# A nanobody against an actinomycete toxin

At the center of this site sat a tryptophan, on a target loop with nanobody side chains gathered around it. The target was the toxin component of a toxin-antitoxin system from Actinomycetes.

Here is its sequence: MRQNLTDDDILYATAWPQWIEPLDEEDPHRELRLGFDPNGRLLEIVVLIFDSGNELVIHAMKARQQYLRLLRNPPLYPK

And here is the starting nanobody: EVQLVESGGRLVRTGGSLRLSCAASGRTFNIFSMGWFRQAPGKEREVVAAIRWGSGIAWHADFVKGRFTISRDNAKNTVYLQMNSLKPEDTAVYYCAANVLGPGGGITNYWGQGTQVTVSS

This is the structural model for those sequences.
């Protein structure tokens, strides 16, 4: 099934994540967010974070299977 | 640890209004978002509204748009849910929740004990 994600689904998951991870230290920098949409689908979202504090979603999709492991066993101390 | 205390749930008539409050205390520095969820008997818990703590950007579920409004008072570490035009279908236990950043990218969700809202015909 192709991804039929609405802007509203993405907005919720972006605002209510279960996992947040910086992907680089650039300016602006990319931030990974994993969050469930209102229908229970886990989404993989990349947000661009500007020094101003502004955020821009640049990528959103149903989360790849490798990320499901992070939510089942959240690390207390990442490597 | 974050503690959440809801208040304001009560019996109201159809068409009435009600404001729920949720005060957060404890280690609140890392709150990312706060929100309201609800659960009616025999149904799964569902999200009602959420608000980004820093920016104040709010999201509302379609079934409450135009009727419910989430807001916050950062000075009091308190989130509100203004509920207007209440319907019997809104009868549920309403839970406050906090989405808190932990070390290493993890998110911990804290939940209040819930407050009962009952809407009579």
């Amino acid at each position: 099934m192709r991804q039929n994600l609405t802007d509203d689904d993405i907005l919720y998951a972006t605002a209510w994540p279960q996992w947040i991870e910086p992907l680089d230290e650039e300016d602006p920098h990319r931030e990974l967010r994993l969050g469930f949409d209102p229908n229970g689908r886990l989404l993989e979202i990349v947000v661009l974070i500007f020094d101003s504090g502004n955020e821009l979603v640049i990528h959103a999709m149903k989360a790849r299977q490798q990320y499901l492991r992070l939510l089942r066993n959240p690390p207390l101390y990442p490597k | 640890e974050v503690q959440l205390v809801e208040s304001g749930g009560r019996l109201v008539r159809t068409g009435g209004s009600l404001r729920l409050s949720c005060a957060a205390s404890g280690r609140t520095f890392n709150i990312f978002s706060m929100g309201w969820f609800r659960q009616a008997p025999g149904k799964e818990r569902e999200v009602v509204a959420a608000i980004r703590w820093g920016s104040g950007i709010a999201w509302h579920a379609d079934f409450v748009k135009g009727r419910f409004t989430i807001s916050r008072d950062n000075a009091k570490n308190t989130v509100y849910l203004q509920m207007n035009s209440l319907k019997p279908e809104d009868t549920a236990v309403y839970y406050c929740a906090a989405n808190v950043l932990g070390p290493g990218g993890g998110i911990t969700n804290y939940w209040g004990q819930g407050t009962q809202v009952t809407v009579s015909s």

Every structure and every effect on binding was computed, not measured. Numbering runs sequentially along each chain, without an antibody scheme.

That tryptophan, the target's Trp16, lay against the binder's Ser33, Phe37, Ala97 and Asn99. To one side, the nanobody's framework met a target helix carrying Asp8 and Tyr12. To the other, its third binding loop, CDR3, ran along target residues Pro17 to Ile20. This was our first working design, the best so far on which each change was tried.

## I107H

We begin in CDR3, where Ile107 rested on the target's Pro17, Gln18 and Ile20 and shared a backbone hydrogen bond with Gln18. Judged against the working design, the I107H variant's predicted hold was looser. It had no reliable placement, so we can only infer that a polar ring suited this partly greasy patch less well.

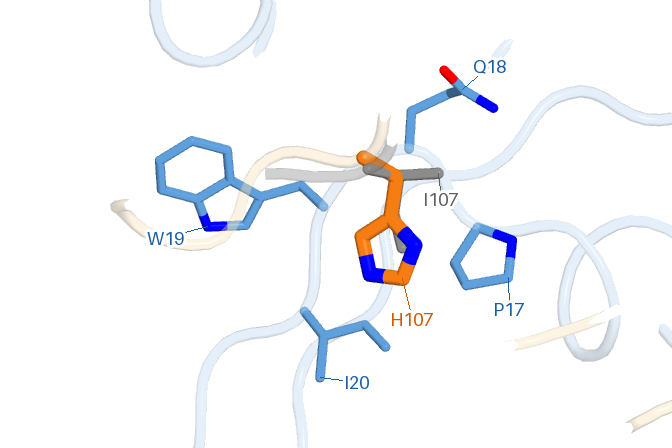
I107H, with the old side chain gray, the new one orange, and the target's Pro17, Gln18, Trp19 and Ile20 blue. These views use one predicted model apiece and draw its polar contacts as dashes; the text follows the consensus of the predictions, so the two can differ.

## N99Y

In the same loop, Asn99 leaned on the target's Trp16 and hydrogen-bonded to the backbone of Pro17. What N99Y did, basically, was sharply reduce predicted binding. No convincing complex emerged. Tyrosine was probably too long to reproduce that close polar contact.

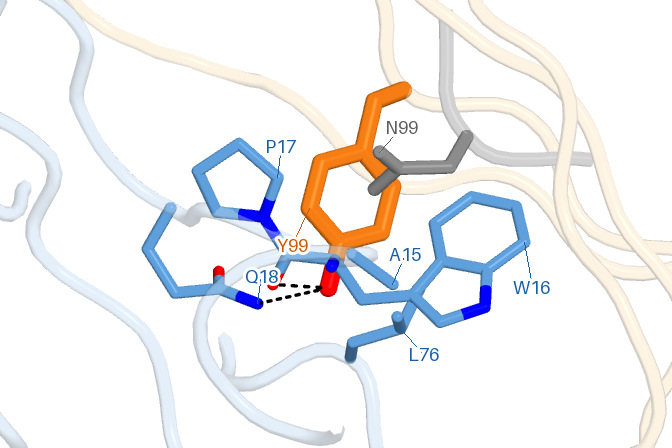
N99Y beside the target's Trp16, Pro17 and Gln18.

## G106N

Gly106 of CDR3 only grazed the target's Gln18 and Trp19. The G106N variant was predicted to bind better, and it became the working design. The asparagine merely brushed the target's Trp19 and Arg72, so the contacts did not explain the gain.

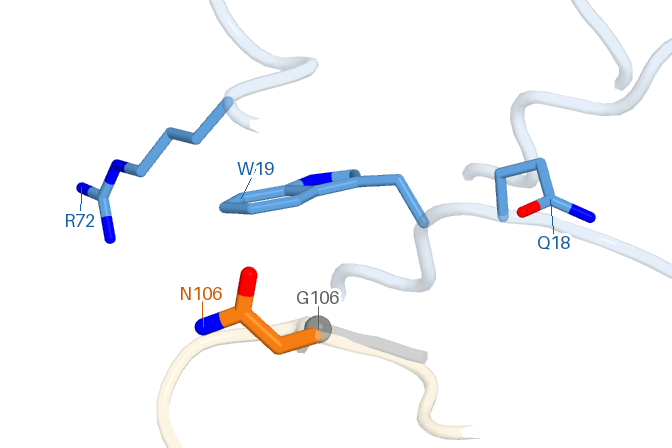
G106N with the target's Gln18, Trp19 and Arg72.

## F32L

Now to CDR1, where Phe32 lay against the target's Pro17, Ile20 and Arg33. When F32L was introduced, the computed verdict for binding was impairment. The binder's position became uncertain. Leucine is also hydrophobic, so what it lacked may have been the flat ring.

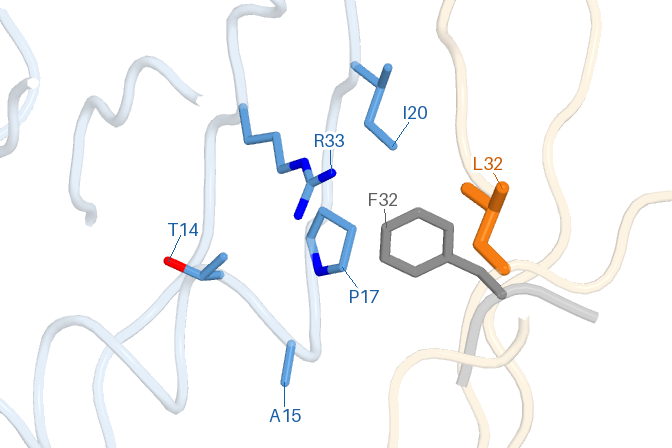
F32L facing the target's Pro17, Ile20 and Arg33.

## F32Y

The next design added a hydroxyl to that same ring, among the target's Pro17, Ile20 and Arg33. Against the working design, the F32Y variant's modelled hold was neither firmer nor looser, and phenylalanine stayed.

Tyrosine kept the packing and hydrogen-bonded to the target's Glu31 and Arg33. Elsewhere, the binder's Ser55 and Ile57 reached target Glu55, while its Asn109 left Trp16. Perhaps the new bonds only repaid the cost of displacing water.

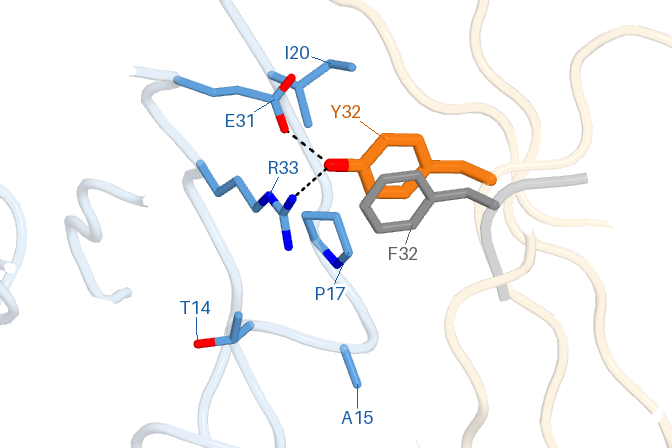
F32Y among the target's Pro17, Ile20, Glu31 and Arg33.

## G35L

The binder's Gly35 made only glancing contact with the target's Trp16. What G35L did was cut predicted binding severely. No trustworthy arrangement was found. Glycine probably contributed empty space, which a leucine would take from the tryptophan.

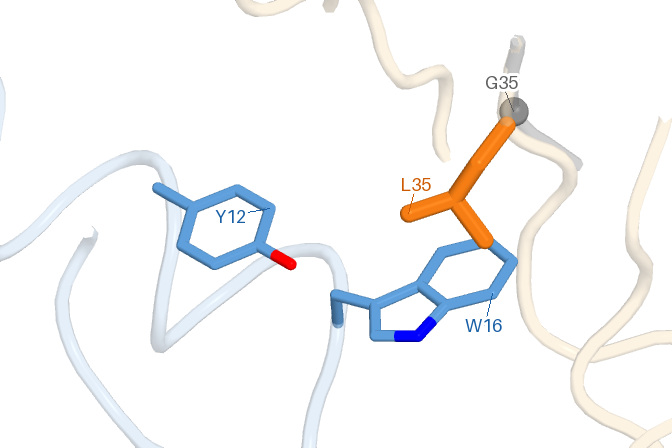
G35L laid onto the earlier design's pose, with the target's Tyr12 and Trp16.

## R52I

In CDR2, Arg52 touched the target's Ala15 and formed a salt bridge with its Glu55, but also sat near its positively charged Arg33. The R52I variant was expected to bind better, and it became the working design.

Isoleucine settled against the target's Thr14 and Ala15, while the binder's Trp59 and Asn109 lost their packing against Asp8 and Trp16, respectively. Relief from repulsion, together with a compact nonpolar contact, plausibly outweighed the lost salt bridge.

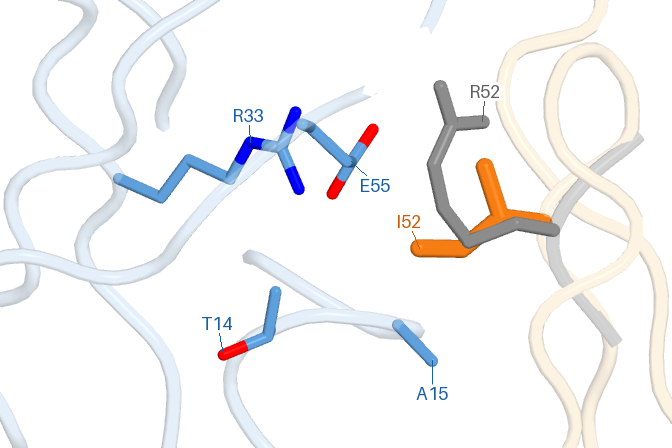
R52I with the target's Thr14, Ala15, Arg33 and Glu55.

## G105I

Back in CDR3, Gly105 was hydrogen-bonded to the target's Ile20, backbone to backbone. With G105I introduced, the predicted verdict was impairment. Isoleucine touched the target's Trp19, Ile20 and Glu21, but the hydrogen bond was gone. Apparently the extra packing could not replace the close approach that glycine allowed.

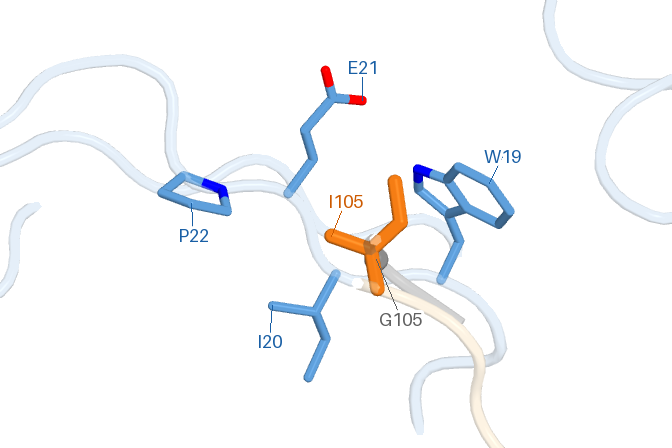
G105I along the target's Trp19, Ile20 and Glu21.

## F32H

The binder's Phe32 still rested on the target's Pro17, Ile20 and Arg33. Judged against the working design, the F32H variant's computed hold was firmer, and the change was carried forward.

Histidine preserved that packing and added a hydrogen bond to the backbone of target Thr14. The binder's Ile52, Ile107 and Asn109 picked up the target's Glu55, Trp19 and Trp16, respectively, while its Leu101 left Ile20. Set beside leucine and tyrosine, this suggested that a flat ring maintained the fit and a well-placed polar atom improved it.

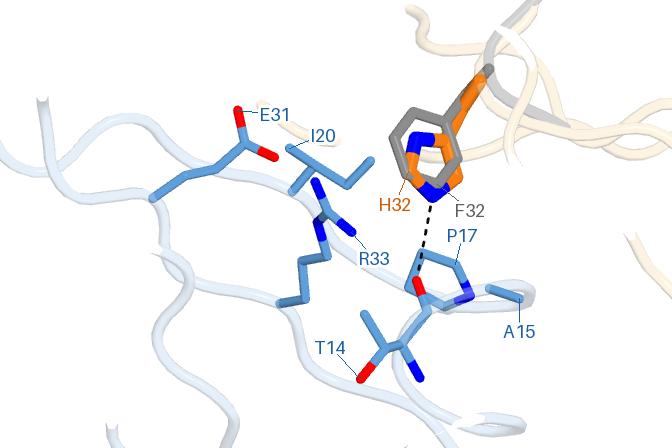
F32H near the target's Thr14, Pro17, Ile20 and Arg33.

## W59L

Over at the target's helix, the binder's Trp59 covered Leu11 and Tyr12 and hydrogen-bonded to both the side chain and backbone of Asp8. W59L, basically, reduced predicted binding by a wide margin. The complex could not be modelled with confidence. Leucine offered neither the broad ring nor its hydrogen-bond donor, and both may have mattered.

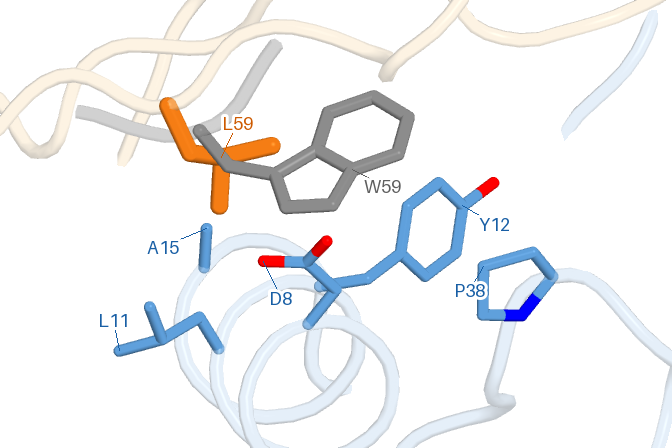
W59L against the target's Asp8, Leu11 and Tyr12.

## N106G

By now the binder's Asn106 lay against the target's Trp19, and this design restored the original glycine. The N106G variant was predicted to bind about equally, so asparagine stayed. Glycine again just skimmed the target's Gln18 and Trp19. Asparagine's earlier advantage may therefore have depended on the rest of the sequence.

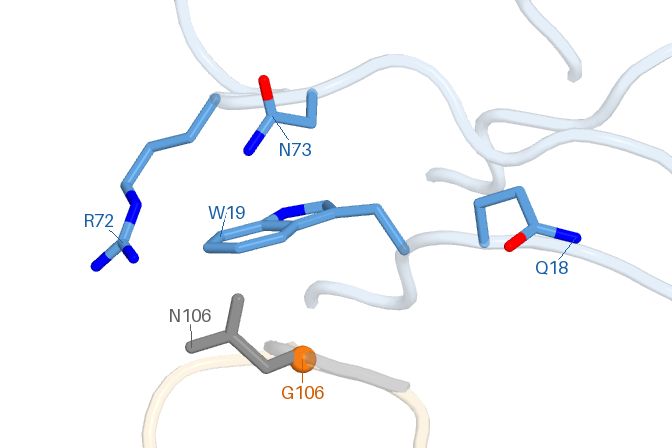
N106G beside the target's Gln18, Trp19 and Arg72.

## S33L

Ser33 of CDR1 touched the target's Trp16 and hydrogen-bonded to the backbone of Ala15. When S33L went in, the computed verdict was severe impairment. No dependable pose resulted. Leucine removed the hydroxyl and probably crowded a tight spot.

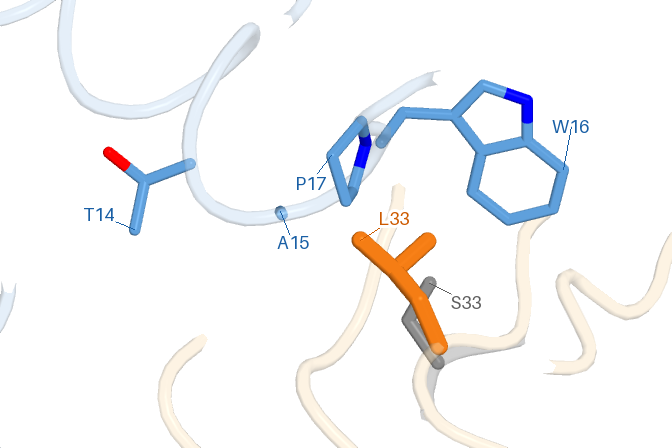
S33L laid onto the earlier design's pose, with the target's Ala15, Trp16 and Pro17.

## S33R

What about a long, charged replacement for that serine, next to the target's Ala15 and Trp16? Compared with the working design, the S33R variant's predicted hold was far looser. Its placement was unresolved too. Arginine can donate hydrogen bonds, so size looked like the problem it shared with leucine.

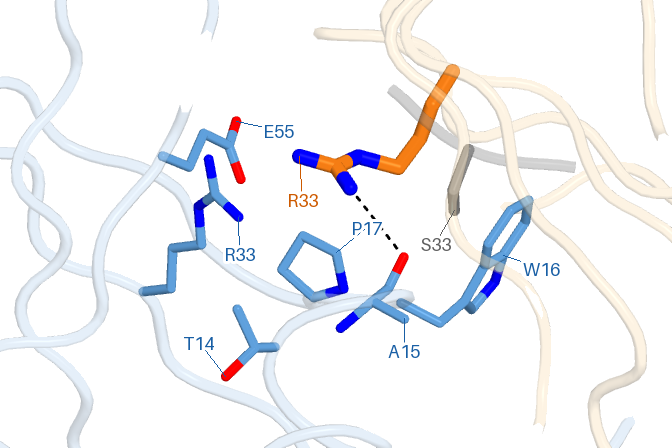
S33R with the target's Ala15, Trp16, Arg33 and Glu55.

## N106P

We return to the binder's Asn106, resting on the target's Trp19. What N106P did was reduce expected binding. Yet proline still touched Trp19, and the binder regained Leu101's contact with Ile20 and Ile107's backbone bond to Gln18. The contacts left the loss unexplained, though proline may have strained the loop.

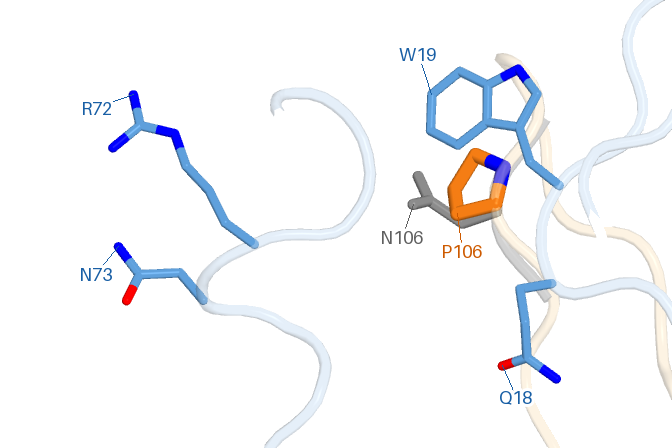
N106P near the target's Gln18, Trp19 and Arg72.

## S55L

In CDR2, the binder's Ser55 sat against the target's Glu55. The S55L variant was predicted to bind much worse. There was no credible complex to inspect, but a larger, greasy group would plausibly be a poor neighbor for a carboxylate.

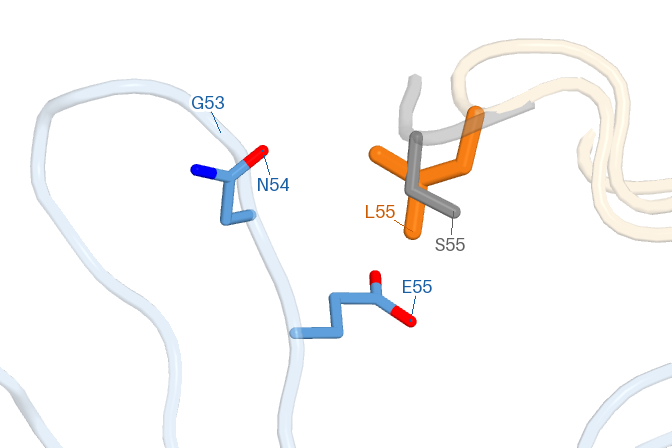
S55L facing the target's Gly53, Asn54 and Glu55.

## I107P

At this stage, the binder's Ile107 lay across the target's Gln18, Trp19 and Ile20. With I107P introduced, the modelled verdict was major impairment, and no clear binding position emerged. Like histidine, proline probably fitted the patch poorly. It also lacks the backbone NH used in pairing between chains, which might account for the larger loss.

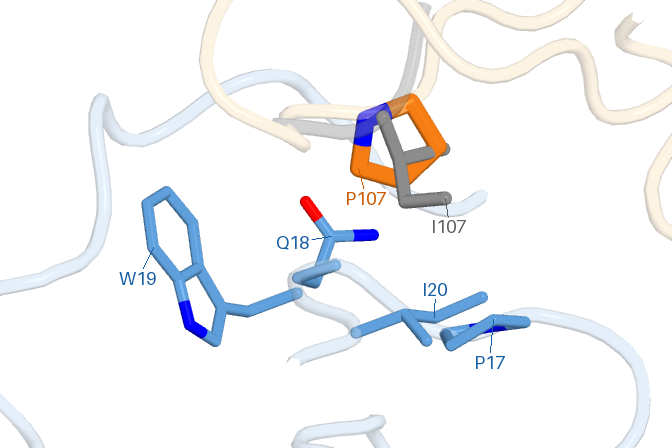
I107P along the target's Pro17, Gln18, Trp19 and Ile20.

## I57M

Ile57 of CDR2 was another neighbor of the target's Glu55. Judged against the working design, the I57M variant's predicted hold was looser. Methionine reached instead to the target's Leu11, Thr14 and Ala15. Those contacts may not have paid for leaving Glu55 and ordering a more flexible side chain.

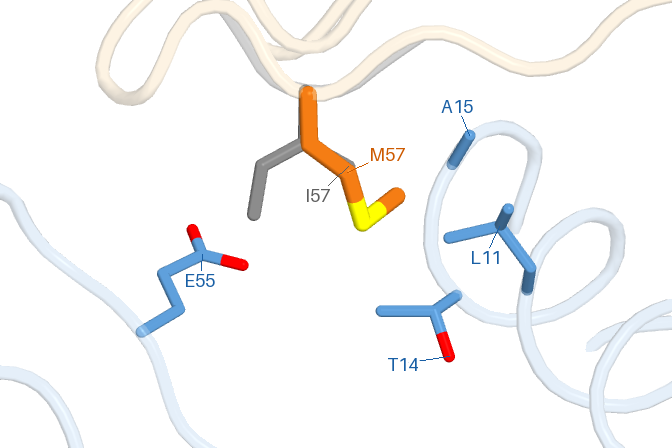
I57M with the target's Leu11, Thr14, Ala15 and Glu55.

## N109D

Asn109 of CDR3 lay against the target's Trp16. What N109D did, basically, was greatly reduce computed binding, leaving no reliable pose. Aspartate is nearly the same shape as asparagine, so the likely cause was its negative charge beside the ring, or the loss of the amide donor.

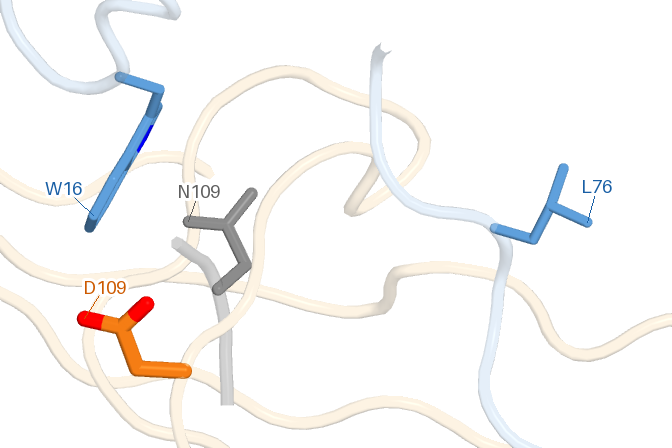
N109D beside the target's Trp16 and Leu76.

## F32H, R52I and G106N together

The best design overall carried F32H, R52I and G106N. It was predicted to bind far better than the starting nanobody, although confidence in its modelled interface was only moderate.

Here is its sequence: EVQLVESGGRLVRTGGSLRLSCAASGRTFNIHSMGWFRQAPGKEREVVAAIIWGSGIAWHADFVKGRFTISRDNAKNTVYLQMNSLKPEDTAVYYCAANVLGPGGNITNYWGQGTQVTVSS

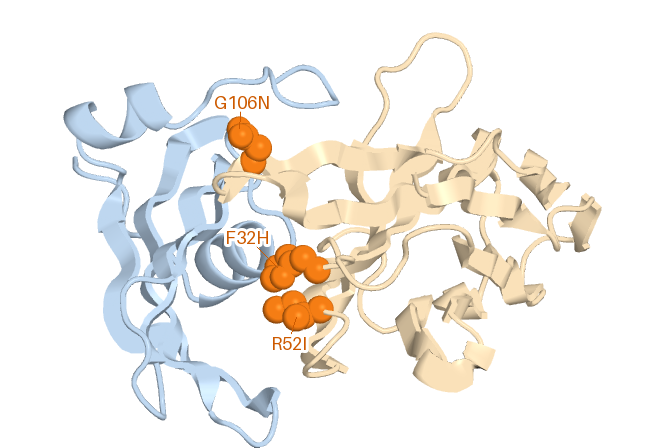
The whole final complex, with the target pale blue, the binder pale orange, and the side chains changed by F32H, R52I and G106N as orange spheres.

So what did this target want from a binder? Around its Trp16, the predictions favored small, neutral residues: Ser33, Gly35, Asn99 and Asn109. The binder's Phe37 and Ala97 completed that pocket but were never varied. Along the target's Gln18 to Ile20, they favored glycine at binder position 105 for backbone pairing and a branched, nonpolar isoleucine at 107.

At the target's helix, the predictions favored the binder's broad, hydrogen-bonding Trp59, a small polar ring at position 32, and isoleucine over arginine at 52. Beside target Glu55, they preferred keeping Ser55 and Ile57. Binder position 106 accepted asparagine or glycine once the other changes were in place.

They argued against extra bulk or negative charge around the target's Trp16, positive charge near its Arg33, proline at binder positions 106 and 107, and giving up the backbone bond at 105 merely to touch more surface.